# Side-chain edits in a minibinder against a ribonucleoside-diphosphate reductase

The target is a ribonucleoside-diphosphate reductase from Candidatus Wildermuthbacteria, possibly a single domain of the enzyme. Its site is a mostly helical surface, flanked by loops, that mixes nonpolar and charged side chains.

Target sequence: MDTRIPRERPDKIPGVTERIRTGHGNMYITINFDEQGLPFEIFAALGKAGGCDSAQLEAIARLASLALRSGIPAQEVIEQLRGITCCPAWDTSGGSSILIRSAPDAIAVVLERHPRQKSDEQVHSGEG

The starting design is an 87-residue minibinder that meets this site with two helices.

Starting sequence: GEEEDEFEADEDSEEYKAMMATMKTAVRIAINLLKRALKNKGITAKQKKYFLEDMEEFLEFLRERLGFDPDVAEEFLEEFKEAIRKS

Predicted complex (target, then binder):
């Protein structure tokens, strides 16, 4: 088991970037994965910056990354961020199972969608 | 004018106060999560030092980029140091 905490980013790190629509417009959320294919690091950016919203988003992504690199399971990070409401002009969409209520909420949604690297087969015996 | 829209977006408005409250909440959440990591078996003194350094850097980032209240940041840092001591 890796005992390094907080874990350092390897020189080569696989990731996925997902665009997600929020009350702040389009967000681009990147999840990077460790050698086990588990979420390790998060970056988030707005497609059209809204001043302090960008700094807030960066701060939240840094917090989530610190937790993940310190061994906190992604599910716990998701539970803490999901449902945070900010600028709620657009926080209900009538029956959607994926409600985006804020930038932190969007991070949680994307993290929930990627509990493990999709190309994990490249790391296991499936690749050869 | 420009974009003096209806918000009347003053920094000492209710919107700014809500943003700062949201950030305070997010930092509280992070501290609680990291305190749980400190309870993991095998956390060495070296790892505790890294936790403290990363937390200090993060709180400084909040002060510099978001104008986060230094008294609140100090309170959070002391809370984290206490958790390290007890772990």
């Amino acid at each position: 088991m890796d005992t390094r905490i907080p874990r350092e980013r390897p020189d080569k790190i696989p990731g996925v970037t997902e665009r997600i629509r929020t009350g702040h417009g389009n967000m681009y959320i990147t999840i990077n994965f460790d050698e086990q294919g588990l979420p390790f690091e998060i970056f988030a950016a707005l497609g059209k910056a809204g001043g302090c919203d960008s700094a807030q988003l960066e701060a939240i992504a840094r917090l989530a990354s610190l937790a993940l690199r310190s061994g906190i399971p992604a599910q716990e990070v998701i539970e803490q961020l999901r449902g945070i409401t900010c600028c709620p002009a657009w926080d209900t969409s009538g029956g959607s199972s994926i409600l985006i209520r804020s930038a932190p909420d969007a991070i949680a949604v994307v993290l929930e969608r990627h509990p493990r690297q999709k190309s994990d087969e490249q790391v296991h015996s499936g690749e050869g | 004018g420009e974009e003096e829209d209806e918000f009347e977006a003053d920094e000492d408005s209710e919107e700014y106060k809500a943003m700062m409250a949201t950030m305070k909440t997010a930092v509280r959440i992070a501290i609680n999560l990291l305190k749980r990591a400190l309870k993991n078996k095998g956390i060495t003194a070296k790892q505790k030092k890294y936790f403290l350094e990363d937390m200090e850097e993060f709180l400084e980032f909040l002060r510099e980029r978001l104008g986060f209240d230094p008294d609140v940041a100090e309170e959070f840092l002391e809370e984290f140091k206490e958790a390290i001591r007890k772990s």

All structures and binding effects described here are computed, not measured. Each variant applies script-chosen binder edits to the current lead, the best design so far, and is compared with it.

## Valine in place of Tyr50, methionine in place of Asp54

These second-helix edits are predicted to impair binding greatly and are dropped. Originally, binder Tyr50 grazes target Ile5 and Pro6, and binder Asp54 rests on that proline. The variant has no reliable modelled placement, so contacts cannot explain the loss.

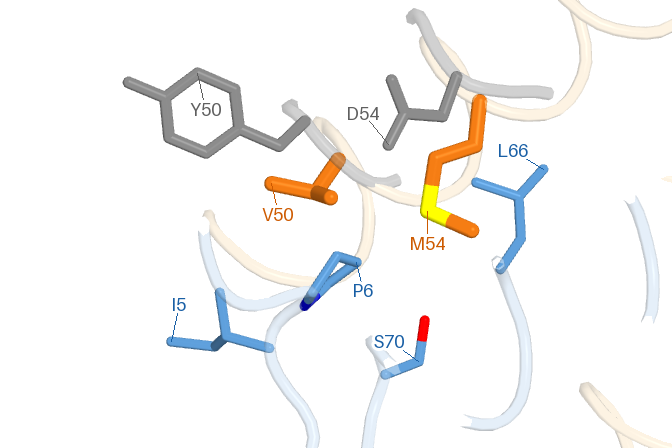
Valine in place of Tyr50 and methionine in place of Asp54, with old side chains gray, new ones orange and target Ile5, Pro6, Leu66 and Ser70 blue. Throughout, dashed lines are the polar contacts of just the one model drawn; a bond that most other predictions lack is treated as absent in the text.

## Leucine in place of Phe51, glutamate in place of Asp54

Predicted binding improves, and this variant becomes the current lead. Binder Phe51 lay against target Ile5, Pro6 and Ser70, and binder Asp54 against target Pro6; both replacements instead meet target Leu66. A smaller hydrophobe and a longer acid may fit this nonpolar side chain better, though their effects cannot be separated.

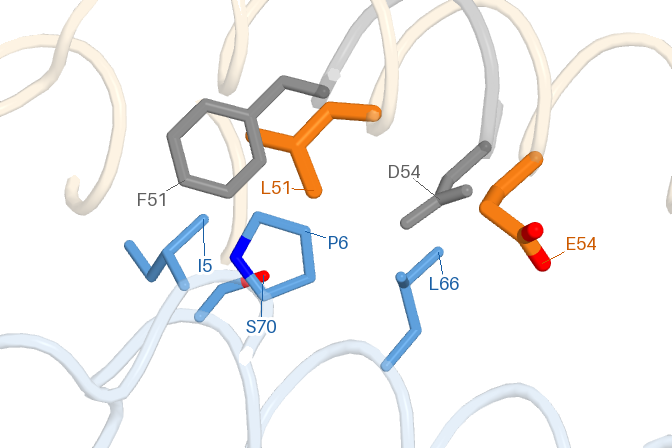
Leucine in place of Phe51 and glutamate in place of Asp54, with target Ile5, Pro6, Leu66 and Ser70.

## Leucine in place of Met19, proline in place of Leu33

This first-helix pair is predicted to impair binding severely and is discarded. In the current lead, Met19 contacts target Cys52 and Gln56, while Leu33 nestles against target Ile72, Val77 and Gln80. No dependable complex emerges for the variant. Proline may disrupt the helix, although the leucine could also contribute.

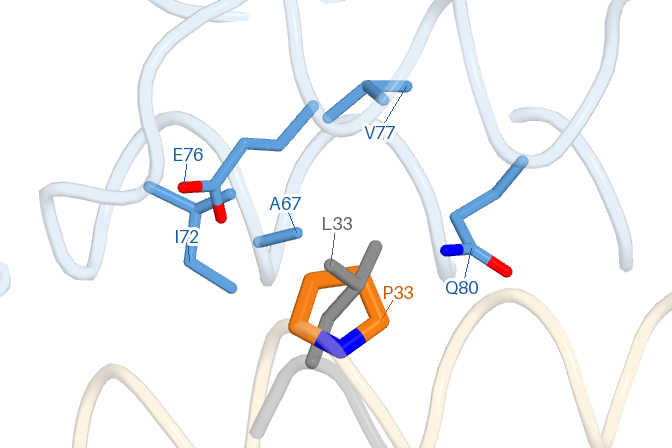
Proline in place of Leu33, with target Ile72, Val77 and Gln80.

## Glutamine in place of Ile29, valine in place of Leu66

Modelled binding is impaired, so the current lead stands. Binder Ile29 touches target Gln80 and Leu81, whereas glutamine keeps only the former. On the second helix, valine scarcely reaches target Cys52 and Ala55, which binder Leu66 covered. Either loss of nonpolar contact could be responsible.

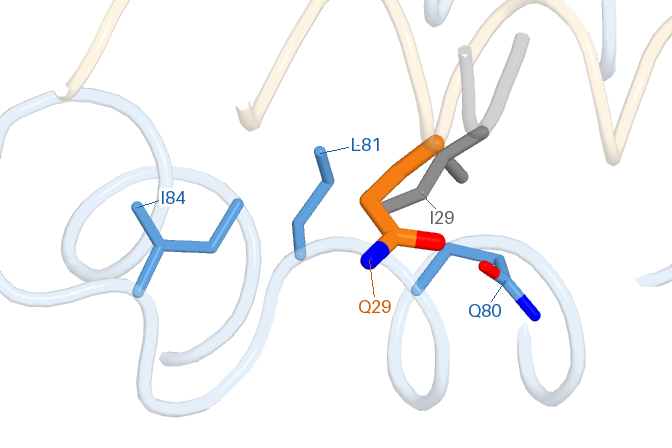
Glutamine in place of Ile29, with target Gln80, Leu81 and Ile84.

## Aspartate in place of Glu15, leucine in place of Ala18

Together these first-helix edits are predicted to impair binding, and neither is kept. Binder Glu15 lies near the like-charged target Asp53, while aspartate makes no stable contact. Binder Ala18 skims target Cys86 and Cys87, and leucine settles against the former. These seemingly helpful changes do not explain the outcome.

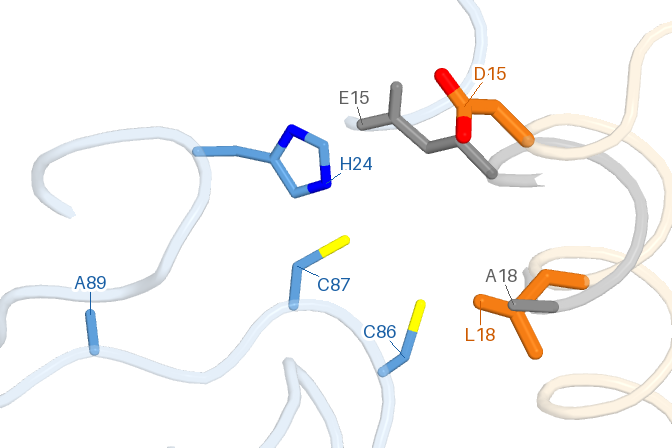
Aspartate in place of Glu15 and leucine in place of Ala18, with target His24, Cys86 and Cys87.

## Aspartate in place of Glu57, methionine in place of Leu66

The variant is predicted to improve binding, and both second-helix edits carry forward. Binder Met66 lies against target Ala55 and Gln56, where leucine met Cys52 and Ala55. Binder Asp57 brushes target Arg62, whereas glutamate had no consistent partner. Flexible methionine may follow this surface better, but its contribution is not isolated.

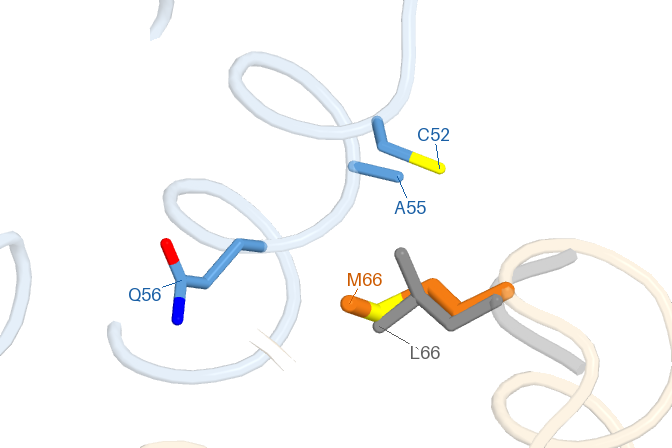
Methionine in place of binder Leu66, with target Cys52, Ala55 and Gln56.

## Glutamate in place of Ile29, leucine in place of Ile43

A large impairment of binding is predicted, and the pair is dropped. Binder Glu29 only grazes target Gln80, giving up isoleucine's packing there and on target Leu81. In a binder loop, Leu43 gains target Pro6, where isoleucine had no lasting contact. The binder shifts, and its Leu51 and Glu54 leave target Leu66. A charge beside target Leu81 is plausibly unfavorable.

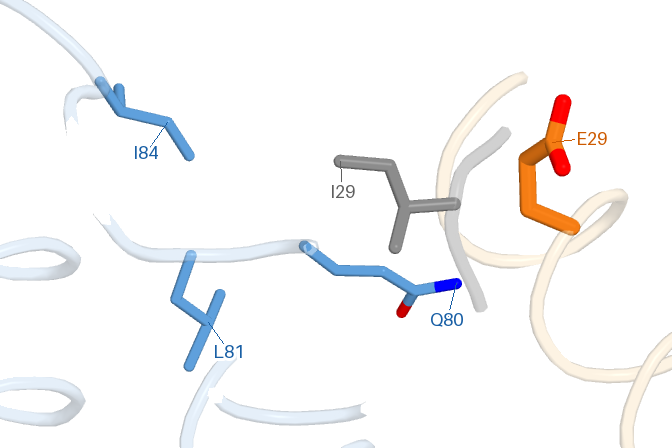
Glutamate in place of Ile29, with target Gln80, Leu81 and Ile84.

## Glutamate in place of Ile29, methionine in place of Leu34

This combination sharply impairs computed binding and is set aside. Binder Leu34, on the first helix, normally rests on target Leu66, but the variant cannot be placed with confidence. Every replacement of binder Ile29 accompanies a setback, suggesting a need for nonpolar contact there, although none is tested alone.

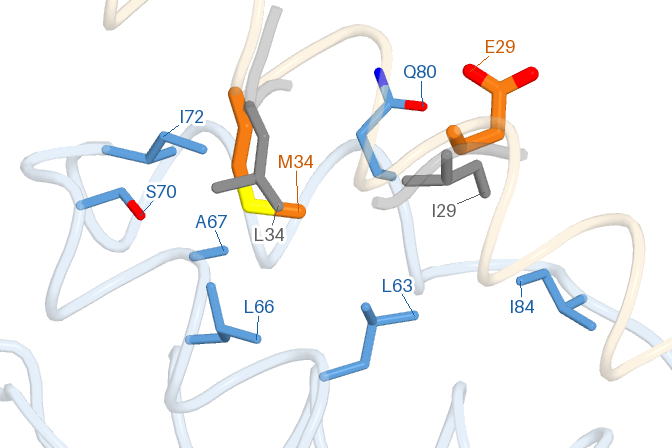
Glutamate in place of Ile29 and methionine in place of Leu34, with target Leu63, Leu66, Gln80 and Ile84.

## Alanine in place of Met19, leucine in place of Met23

Binding is predicted to be greatly impaired, leaving the current lead unchanged. Binder Met19 spans target Cys52, Asp53 and Gln56, with a backbone hydrogen bond to the last; alanine makes only glancing contacts. One turn along, binder Met23 covers target Ala59 and Ile60, whereas leucine merely skims Gln56 and Ala59. Both replacements seem to lack reach.

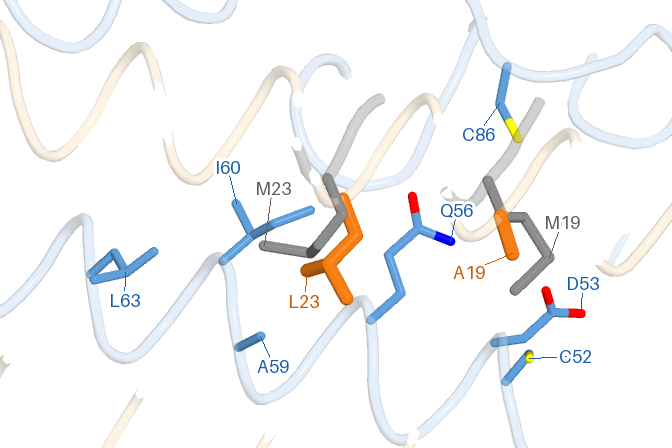
Alanine in place of Met19 and leucine in place of Met23, with target Cys52, Asp53, Gln56, Ala59 and Ile60.

## Phenylalanine in place of Glu11, alanine in place of Met19

The prediction is again severely impaired binding, and neither edit is retained. Binder loop position 11 has no stable target contact before or after, while binder Ala19 hardly reaches target Cys52 and Gln56. Losing the long side chain at position 19 is the likelier cause.

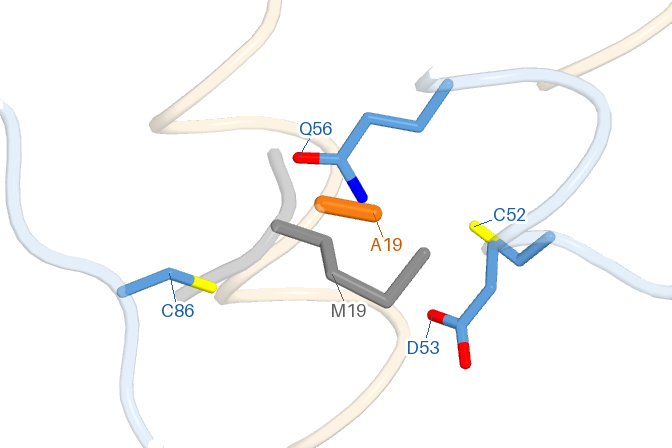
Alanine in place of Met19, with target Cys52, Asp53, Gln56 and Cys86.

## Leucine in place of Met23, arginine in place of Asn32

These first-helix edits impair predicted binding and are not adopted. Binder Arg32 gains a hydrogen bond to target Gln80, where asparagine had no regular partner, but binder Leu23 loosens methionine's contact with target Ala59 and Ile60. The lost packing may outweigh the new bond.

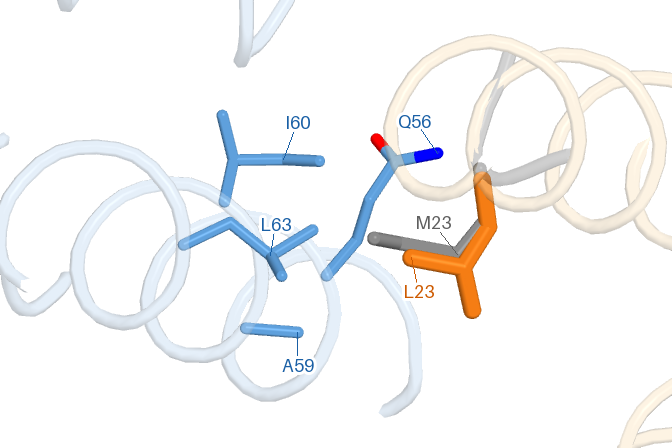
Leucine in place of Met23, with target Gln56, Ala59 and Ile60.

## Glutamine in place of Met19, leucine in place of Phe58

An improvement in binding is predicted, making this the current lead. Binder Gln19 hydrogen-bonds to target Asp53, which methionine only lay against, and contacts target Gln56 and Cys86. Binder Leu58 retains phenylalanine's contacts with target Ala59, Arg62 and Leu63. Glutamine plausibly preserves reach while offering the acid a hydrogen-bond donor, though either edit may provide the gain.

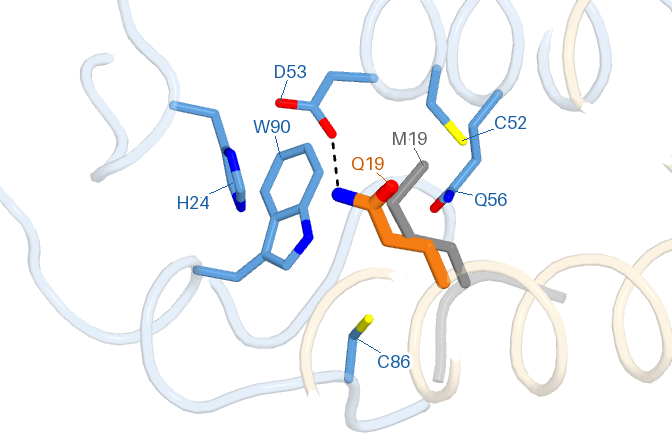
Glutamine in place of Met19, with target Cys52, Asp53, Gln56 and Cys86.

## Isoleucine in place of Leu58, alanine in place of Leu62

Both second-helix edits join the current lead, as the pair is predicted to improve binding. Binder Ile58 keeps target Ala59, Arg62 and Leu63, while binder Ala62 gives up leucine's contact with target Ala59. Elsewhere, binder Gln47 gains a hydrogen bond to the backbone of target Pro6. The local contacts do not explain the gain; the helix may settle differently.

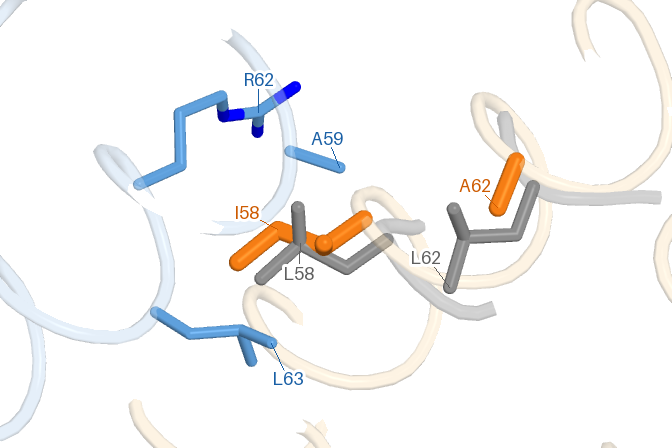
Isoleucine in place of Leu58 and alanine in place of Leu62, with target Ala59, Arg62 and Leu63.

## Isoleucine in place of Ala30, tyrosine in place of Phe61

This variant is predicted to impair binding greatly and is discarded. On the first helix, binder Ile30 extends alanine's contact with target Leu63 to Ala64. On the second, binder Tyr61 hydrogen-bonds to target Glu58 but loses phenylalanine's contacts with target Ala55 and Ala59. Binder Ile29 also leaves target Leu81, suggesting that added bulk disturbs the fit.

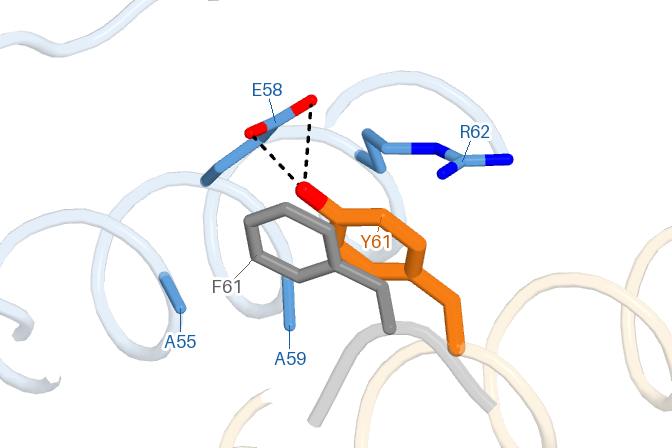
Tyrosine in place of Phe61, with target Ala55, Glu58, Ala59 and Arg62.

## Tryptophan in place of Glu15, tyrosine in place of Phe61

Predicted binding is essentially unchanged, and the current lead stays. Binder Trp15 meets target His24 and Asp53, whereas glutamate touched Pro88. Binder Tyr61 again bonds to target Glu58, now keeping both alanine contacts. Tyrosine thus appears tolerable, which points to binder Ile30 in the preceding variant, unless tryptophan compensates here.

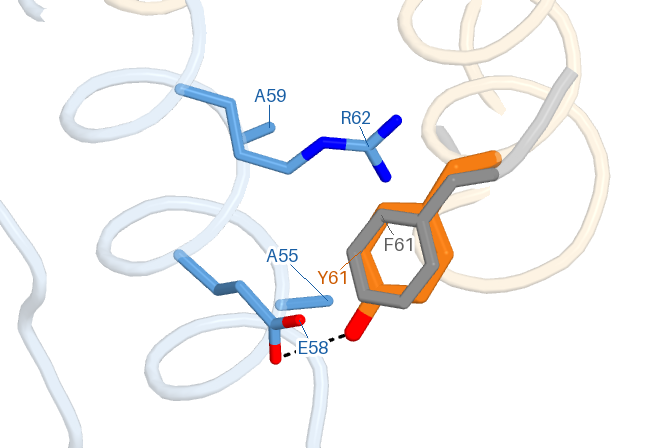
Tyrosine in place of Phe61, beside target Ala55, Glu58, Ala59 and Arg62.

## Leucine in place of Ala26, arginine in place of Lys46

The pair is expected to impair binding and is dropped. On the first helix, binder Leu26 adds target Pro104 to alanine's contact with Ile60; neither residue at binder position 46 engages the target steadily. Binder Met23, Ile29 and Ala37 lose target Ile60, Leu81 and Ser70, respectively, so leucine may wedge the helix away.

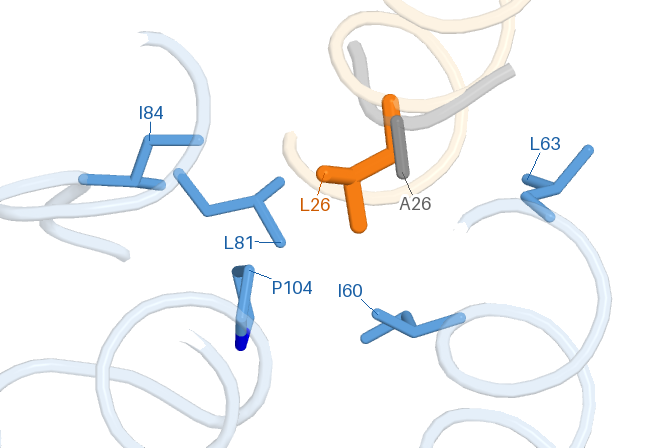
Leucine in place of Ala26, with target Ile60, Leu81 and Pro104.

## Arginine in place of Tyr50, threonine in place of Ile58

Little change in binding is predicted, and neither edit carries forward. Binder Arg50 loses tyrosine's hydrogen bond to target Arg69 and only brushes target Glu8. Binder Thr58, branched like isoleucine, retains target Ala59, Arg62 and Leu63. A new salt bridge between binder Glu54 and target Arg69 may offset the lost bond.

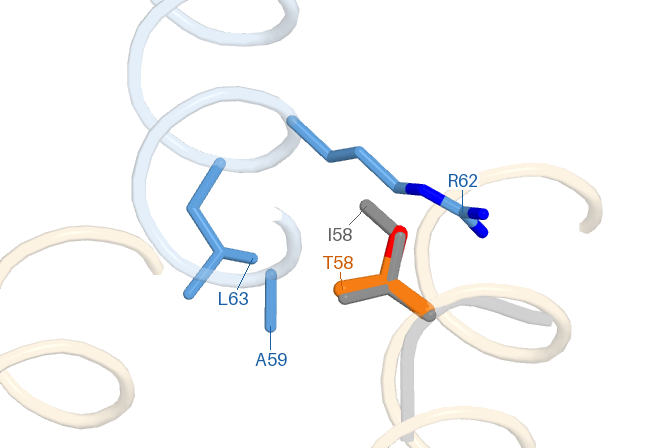
Threonine in place of Ile58, with target Ala59, Arg62 and Leu63.

## The final design and the target's preferences

The best design is the variant that introduces Ile58 and Ala62, and it also inherits Gln19, Leu51, Glu54, Asp57 and Met66. It is predicted to bind far better than the starting design, with a confidently modelled interface.

Final sequence: GEEEDEFEADEDSEEYKAQMATMKTAVRIAINLLKRALKNKGITAKQKKYLLEEMEDILEFARERMGFDPDVAEEFLEEFKEAIRKS

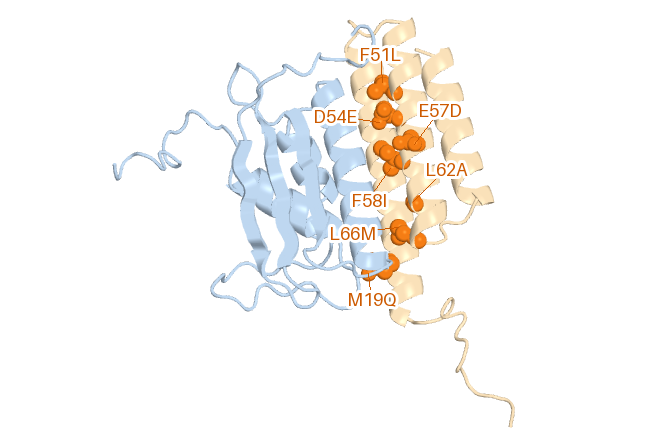
The final complex, with the target pale blue, the binder pale orange and side chains that differ from the start as orange spheres.

Because the edits come in pairs, preferences at single positions remain inferences. On the binder's first helix, the predictions favor a long side chain at position 19, such as glutamine bonding to target Asp53, and methionine at 23 over target Ala59 and Ile60. They also favor small residues at 26 and 30, facing target Ile60 and Leu63. Nonpolar binder Ile29 and Leu33 cover target Ile72, Val77, Gln80 and Leu81, beside a salt bridge from binder Arg36 to target Glu76.

On the second helix, the predictions favor Leu51 and Glu54 against target Leu66, with the glutamate also pairing with target Arg62. A medium-sized branched residue suits binder position 58, alongside alanine at 62, while an aromatic ring at 61 and methionine at 66 cover target Ala55. The predictions disfavor alanine at binder position 19, leucine at 23, added bulk at 26 or 30, polar or charged residues at 29, proline at 33 and valine at 66.